Biochemist: This site on a bacterial Sel1 repeat family protein is mostly helical, and it mixes charged and amide side chains with alanines, leucines and a tryptophan. How does a nanobody match a surface that is part polar, part greasy?

The target sequence is: MNLQEFKNRLAANNPPQDIPLPLQALWYEAKGDWDQAHHLAQSAGDAAGAWVHAYLHRKEGDLSNAAYWYSRAGKTVSQLPLKAEWEEITQALLQQQS

The starting nanobody, numbered sequentially rather than by an antibody scheme, is: EVQLLESGGGEVQPGGSLRLSCAASGFTLSTYVMSWYRQAPGKQREWVSIILSSGSTYYAESVKGRFTISRDNAKNTLYLQMSSLRAEDTAVYYCARREFIYTSSGGVIEKIYWGQGTLVTVKP

Structural biologist: We can compare mutants. Every structure and every effect on binding here is a computational prediction, not a measurement.

Biochemist: What does Ser53 to Tyr do in the binder's CDR2?

Structural biologist: It is computed to be neutral. Serine only grazes target Gln91, while tyrosine rests against it, but the added contact brings no evident gain. Ser53 stays.

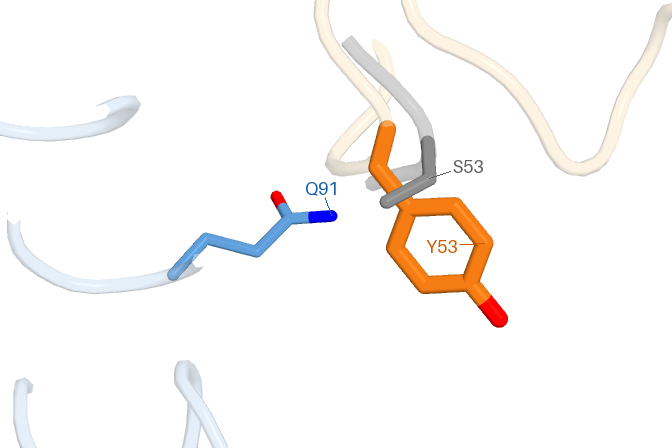
Ser53 to Tyr, with the old side chain gray, the new one orange and target Gln91 blue. Each close-up shows one of several predicted models, with close polar atoms joined by dashes; the description keeps to bonds found in a majority of the models.

Biochemist: And Ser53 to Val with Tyr58 to Val, both in CDR2?

Structural biologist: That is expected to hurt badly. Tyr58 lies against target Lys83 and Ala84 and hydrogen-bonds to Glu87. Losing this may be the cause, but the mutant has no reliable modelled placement, and the two mutations cannot be separated.

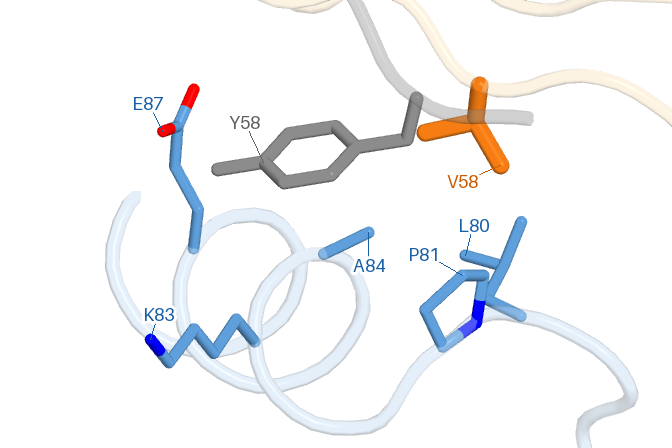
Tyr58 to Val, with target Leu80, Pro81, Lys83, Ala84 and Glu87.

Biochemist: What about Phe100 to Lys in CDR3?

Structural biologist: It is computed to be strongly unfavorable, and no convincing complex emerges. The original ring sits against target Trp51, Glu88 and Ala92. Lysine could in principle pair with that glutamate, but the ring's nonpolar surface seems to matter more.

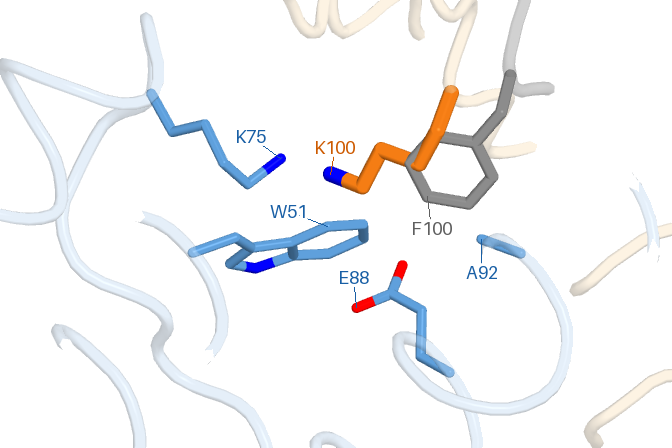
Phe100 to Lys, with target Trp51, Lys75, Glu88 and Ala92.

Biochemist: Staying in CDR3, how do Tyr102 to Met and Val108 to Ile fare?

Structural biologist: Together they are expected to help, giving the best design so far. Methionine gives up tyrosine's hydrogen bonds to target Ala92 and Gln95, lies against Leu93 and Gln96, and bonds to Gln96 through its backbone. Isoleucine keeps valine's contact with target Trp51 and adds Ala47. Better nonpolar fit is plausible, though neither mutation can take sole credit.

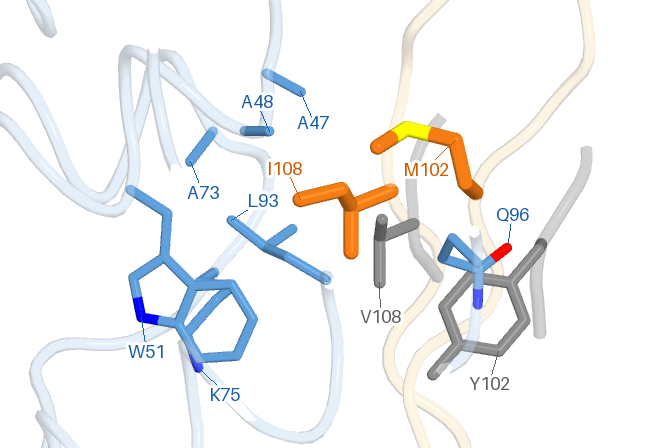
Tyr102 to Met and Val108 to Ile, with target residues including Ala47, Trp51, Leu93 and Gln96.

Biochemist: On that background, Tyr59 to Arg in CDR2?

Structural biologist: No real change is expected, so Tyr59 remains. Either residue merely brushes target Pro81, which suggests a peripheral position.

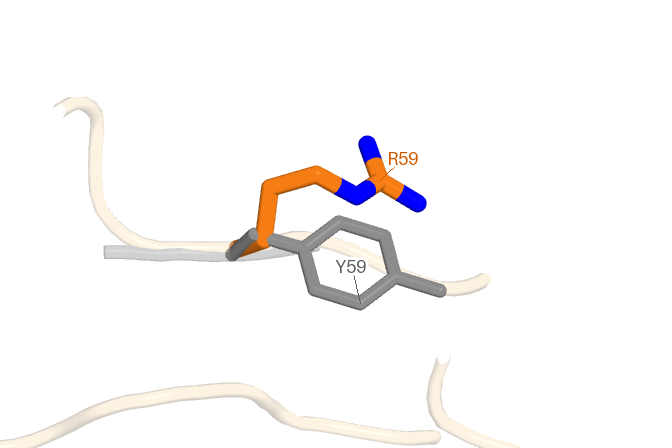
Tyr59 to Arg, with no target residue near enough to draw.

Biochemist: What happens with Met102 to Phe?

Structural biologist: It is computed to be favorable and joins the best design so far. Phenylalanine retains the packing against target Leu93 and Gln96 and adds Ala92, although the backbone hydrogen bond goes. A rigid, nonpolar ring probably covers this stretch of helix better than a flexible chain.

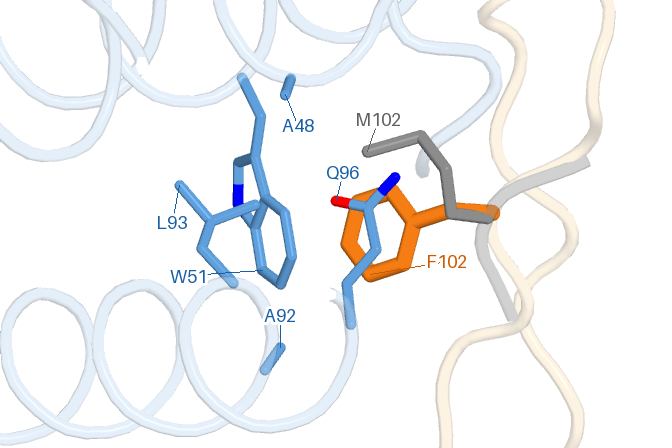
Met102 to Phe, with target Ala48, Trp51, Ala92, Leu93 and Gln96.

Biochemist: And Tyr58 to Ile by itself?

Structural biologist: That is expected to hurt. Isoleucine touches target Pro81 instead of Lys83 and Ala84, and cannot hydrogen-bond to Glu87. The binder's framework Trp47 also lets go of target Gln79. Tyrosine's reach and hydroxyl may both count, and it stays.

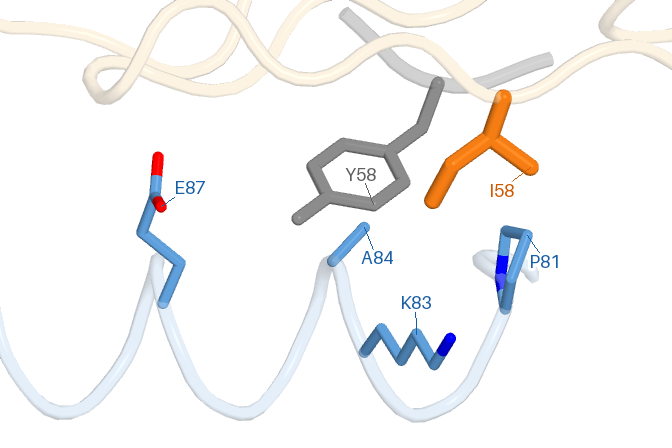
Tyr58 to Ile, with target Pro81, Lys83, Ala84 and Glu87.

Biochemist: How about Arg98 to Leu with Gly107 to Arg, in CDR3?

Structural biologist: The pair is computed to be highly unfavorable, and the binder cannot be placed with confidence. It removes Arg98's salt bridge to target Glu88 and adds a bulky charge where glycine skims target Ala47. Either could be responsible.

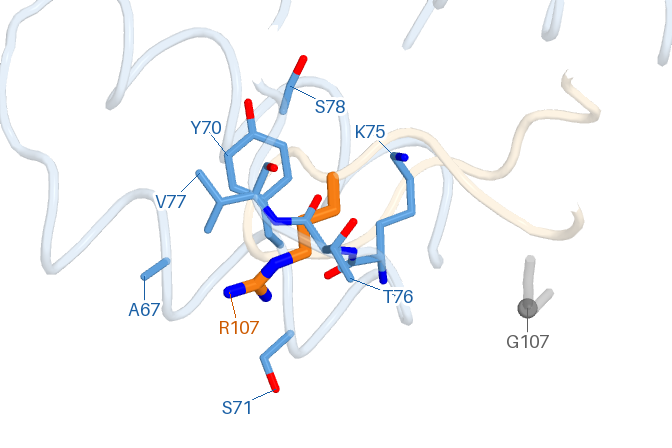
Gly107 to Arg laid onto the earlier design's pose, with target residues including Tyr70, Ser71 and Lys75.

Biochemist: Phe102 to Val with Gly107 to Ala?

Structural biologist: This mutant is expected to hurt. Valine keeps target Gln96 but loses Ala92 and Leu93, alanine finds no stable partner, and the binder shifts. Valine may be too short, though the loss of glycine's flexibility could contribute.

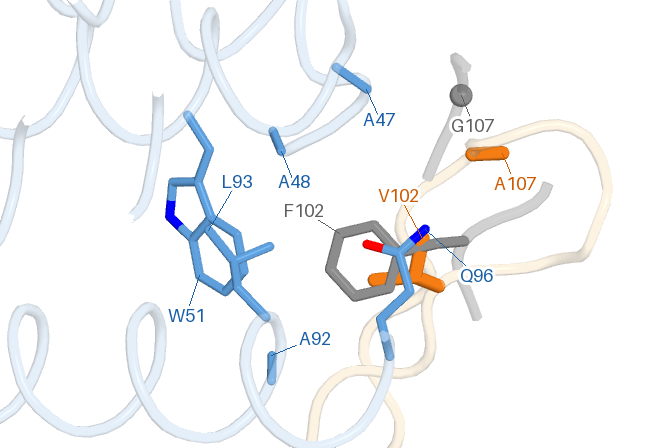
Phe102 to Val and Gly107 to Ala, with target residues including Ala47, Ala92, Leu93 and Gln96.

Biochemist: What does Leu52 to Phe do in CDR2?

Structural biologist: It is expected to help greatly, and this becomes the best design so far. Leucine rests on target Glu87 alone, whereas the ring spans Ala84, Glu87 and Glu88. Glutamates have nonpolar stems, which a flat ring probably covers well. The binder also gains contacts with target Gln91 and Leu3, while its Trp47 loses target Gln79 and its Ile50 eases off target Leu80.

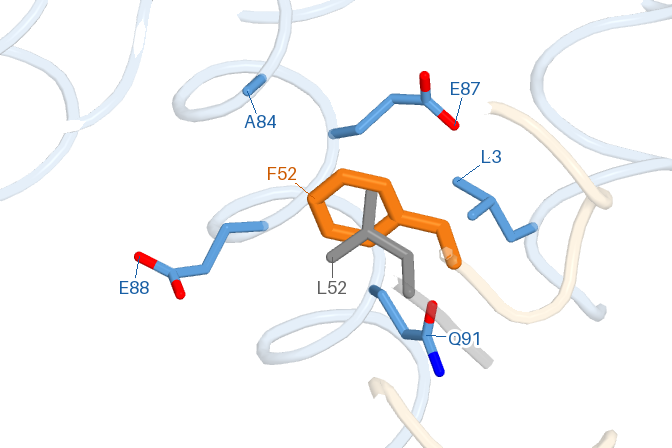
Leu52 to Phe, with target Leu3, Ala84, Glu87, Glu88 and Gln91.

Biochemist: In CDR1, what of Tyr32 to Phe with Val33 to Trp?

Structural biologist: They are computed to be unfavorable together. Position 32 loses its faint contacts, while tryptophan extends from target Gln91 to Glu88 and Ala92. However, binder Ser53, Ser54 and Ser56 lose interactions with target Gln91, Leu3 and Lys7, respectively. The added bulk may displace CDR2.

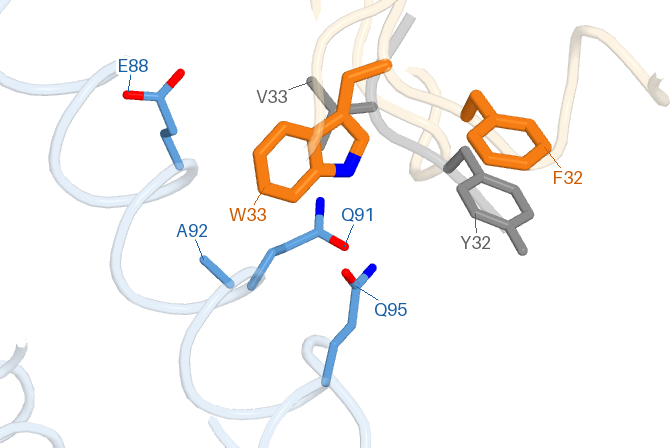
Val33 to Trp and Tyr32 to Phe, with target Glu88, Gln91, Ala92 and Gln95.

Biochemist: And Ile50 to Leu in CDR2?

Structural biologist: It is computed to make little difference. Leucine settles against target Leu80, which isoleucine hardly reaches, but the two isomers seem to serve equally. Ile50 is retained.

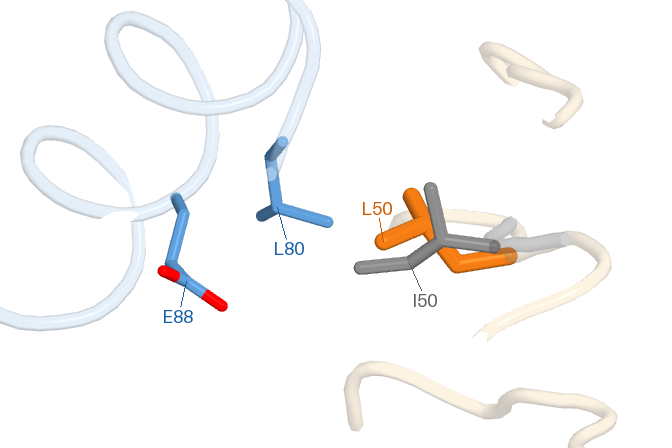
Ile50 to Leu, with target Leu80 and Glu88.

Biochemist: Ser56 to Glu, in the same loop?

Structural biologist: That is expected to hurt. Serine hydrogen-bonds to both Lys7 and Glu87 of the target. Glutamate forms a salt bridge with the lysine but presses against Glu87 without that hydrogen bond, and the neighboring negative charges probably cost more than the bridge returns.

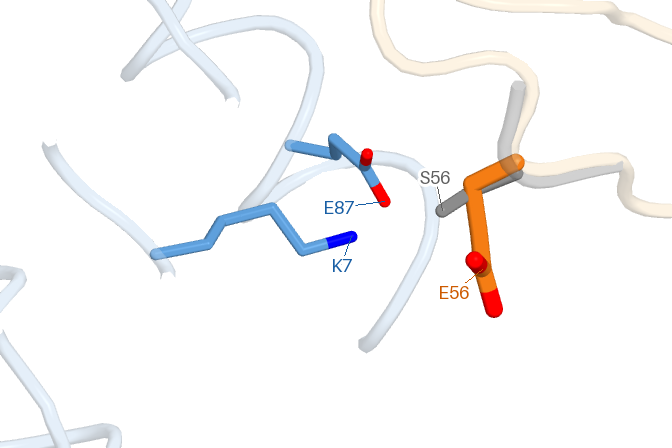
Ser56 to Glu, with target Lys7 and Glu87.

Biochemist: What about Thr31 to Val in CDR1?

Structural biologist: The expected effect is neutral, so Thr31 stays. The backbone hydrogen bond to target Gln91 persists, and another forms to Gln95. Since the main chain makes these contacts, the side chain may matter little.

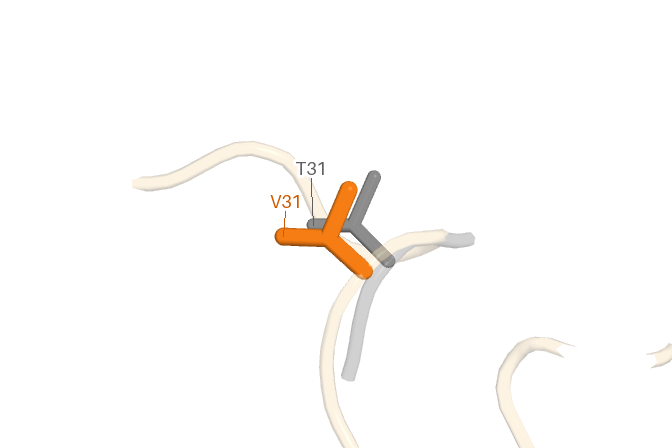
Thr31 to Val, with no target residue close enough to be drawn.

Biochemist: How does Phe102 to Tyr fare?

Structural biologist: It is computed to be unfavorable. In the best design so far, Phe102 nestles among target Ala48, Trp51, Ala92, Leu93 and Gln96, and tyrosine keeps only Gln96. This largely nonpolar patch presumably accommodates a hydroxyl poorly. Binder Ile108 also loses target Ala73 and Lys75.

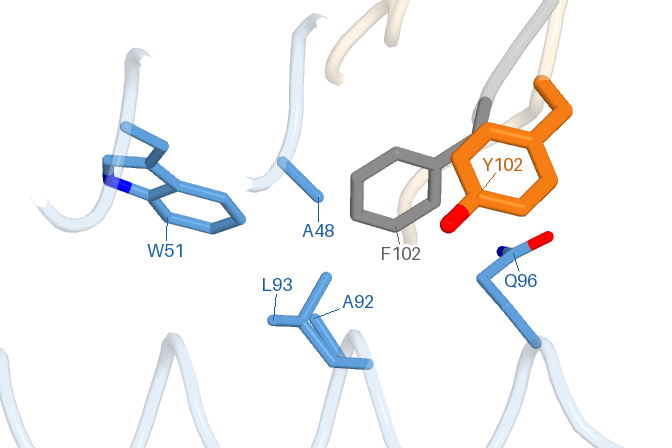
Phe102 to Tyr, with target Ala48, Trp51, Ala92, Leu93 and Gln96.

Biochemist: And Tyr32 to Ser combined with Ser56 to Glu?

Structural biologist: The combination is expected to hurt. Position 32 stays at the fringe near target Gln91, while Glu56 again pairs with target Lys7 close to the like charge of Glu87. That fits the result for Glu56 alone and leaves the effect of Ser32 unclear.

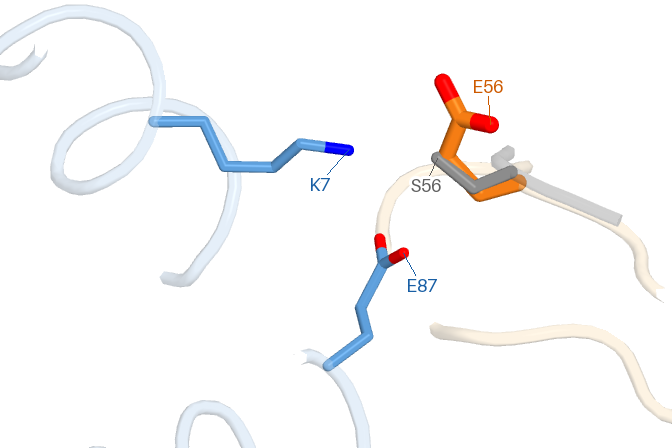
Ser56 to Glu in this double mutant, with target Lys7 and Glu87.

Biochemist: What about Ile50 to Val with Tyr58 to Arg?

Structural biologist: They are computed to be very unfavorable. Valine only skims target Ala84, while arginine keeps its contact there and replaces tyrosine's hydrogen bond to Glu87 with a salt bridge. Those contacts do not explain so large a drop. Farther off, binder Phe102 loses target Trp51 and binder Ile108 loses target Ala73 and Lys75, so the pair may unsettle CDR3.

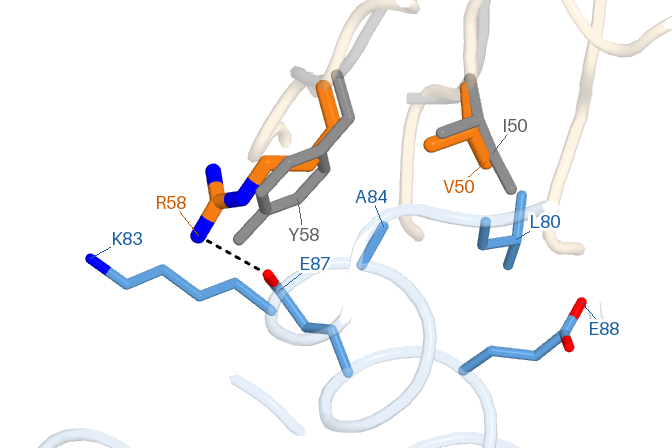
Tyr58 to Arg and Ile50 to Val, with target Leu80, Lys83, Ala84, Glu87 and Glu88.

Biochemist: Which design ranks highest overall?

Structural biologist: The one carrying Leu52 to Phe, Tyr102 to Phe and Val108 to Ile. Its interface is confidently modelled, and its predicted binding is far better than that of the starting design.

Its sequence is: EVQLLESGGGEVQPGGSLRLSCAASGFTLSTYVMSWYRQAPGKQREWVSIIFSSGSTYYAESVKGRFTISRDNAKNTLYLQMSSLRAEDTAVYYCARREFIFTSSGGIIEKIYWGQGTLVTVKP

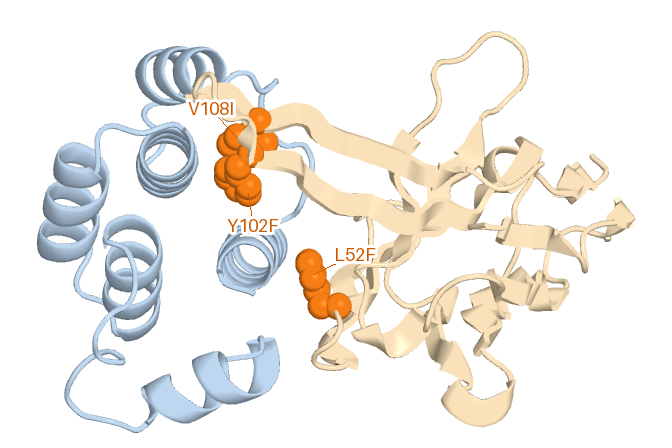
The whole final complex, with the target pale blue, the binder pale orange and the side chains that differ from the start as orange spheres.

Biochemist: So what does this target want from a binder?

Structural biologist: The predictions favor nonpolar rings at binder positions 52, 100 and 102. Phe52 covers target Ala84, Glu87 and Glu88, while Phe100 and Phe102, joined by Ile108, gather around target Trp51. The favored design also keeps its polar partners: binder Ser54, Ser56 and Tyr58 hydrogen-bond to target Glu87, and binder Arg98 pairs with target Glu88.

Binder positions 31, 50, 53 and 59 each tolerate the single mutation examined. The predictions argue against lysine at 100, a ring hydroxyl at 102, a negative charge at 56 and replacing Tyr58. Even beside the target's charged residues, a new salt bridge is no guarantee of better predicted binding.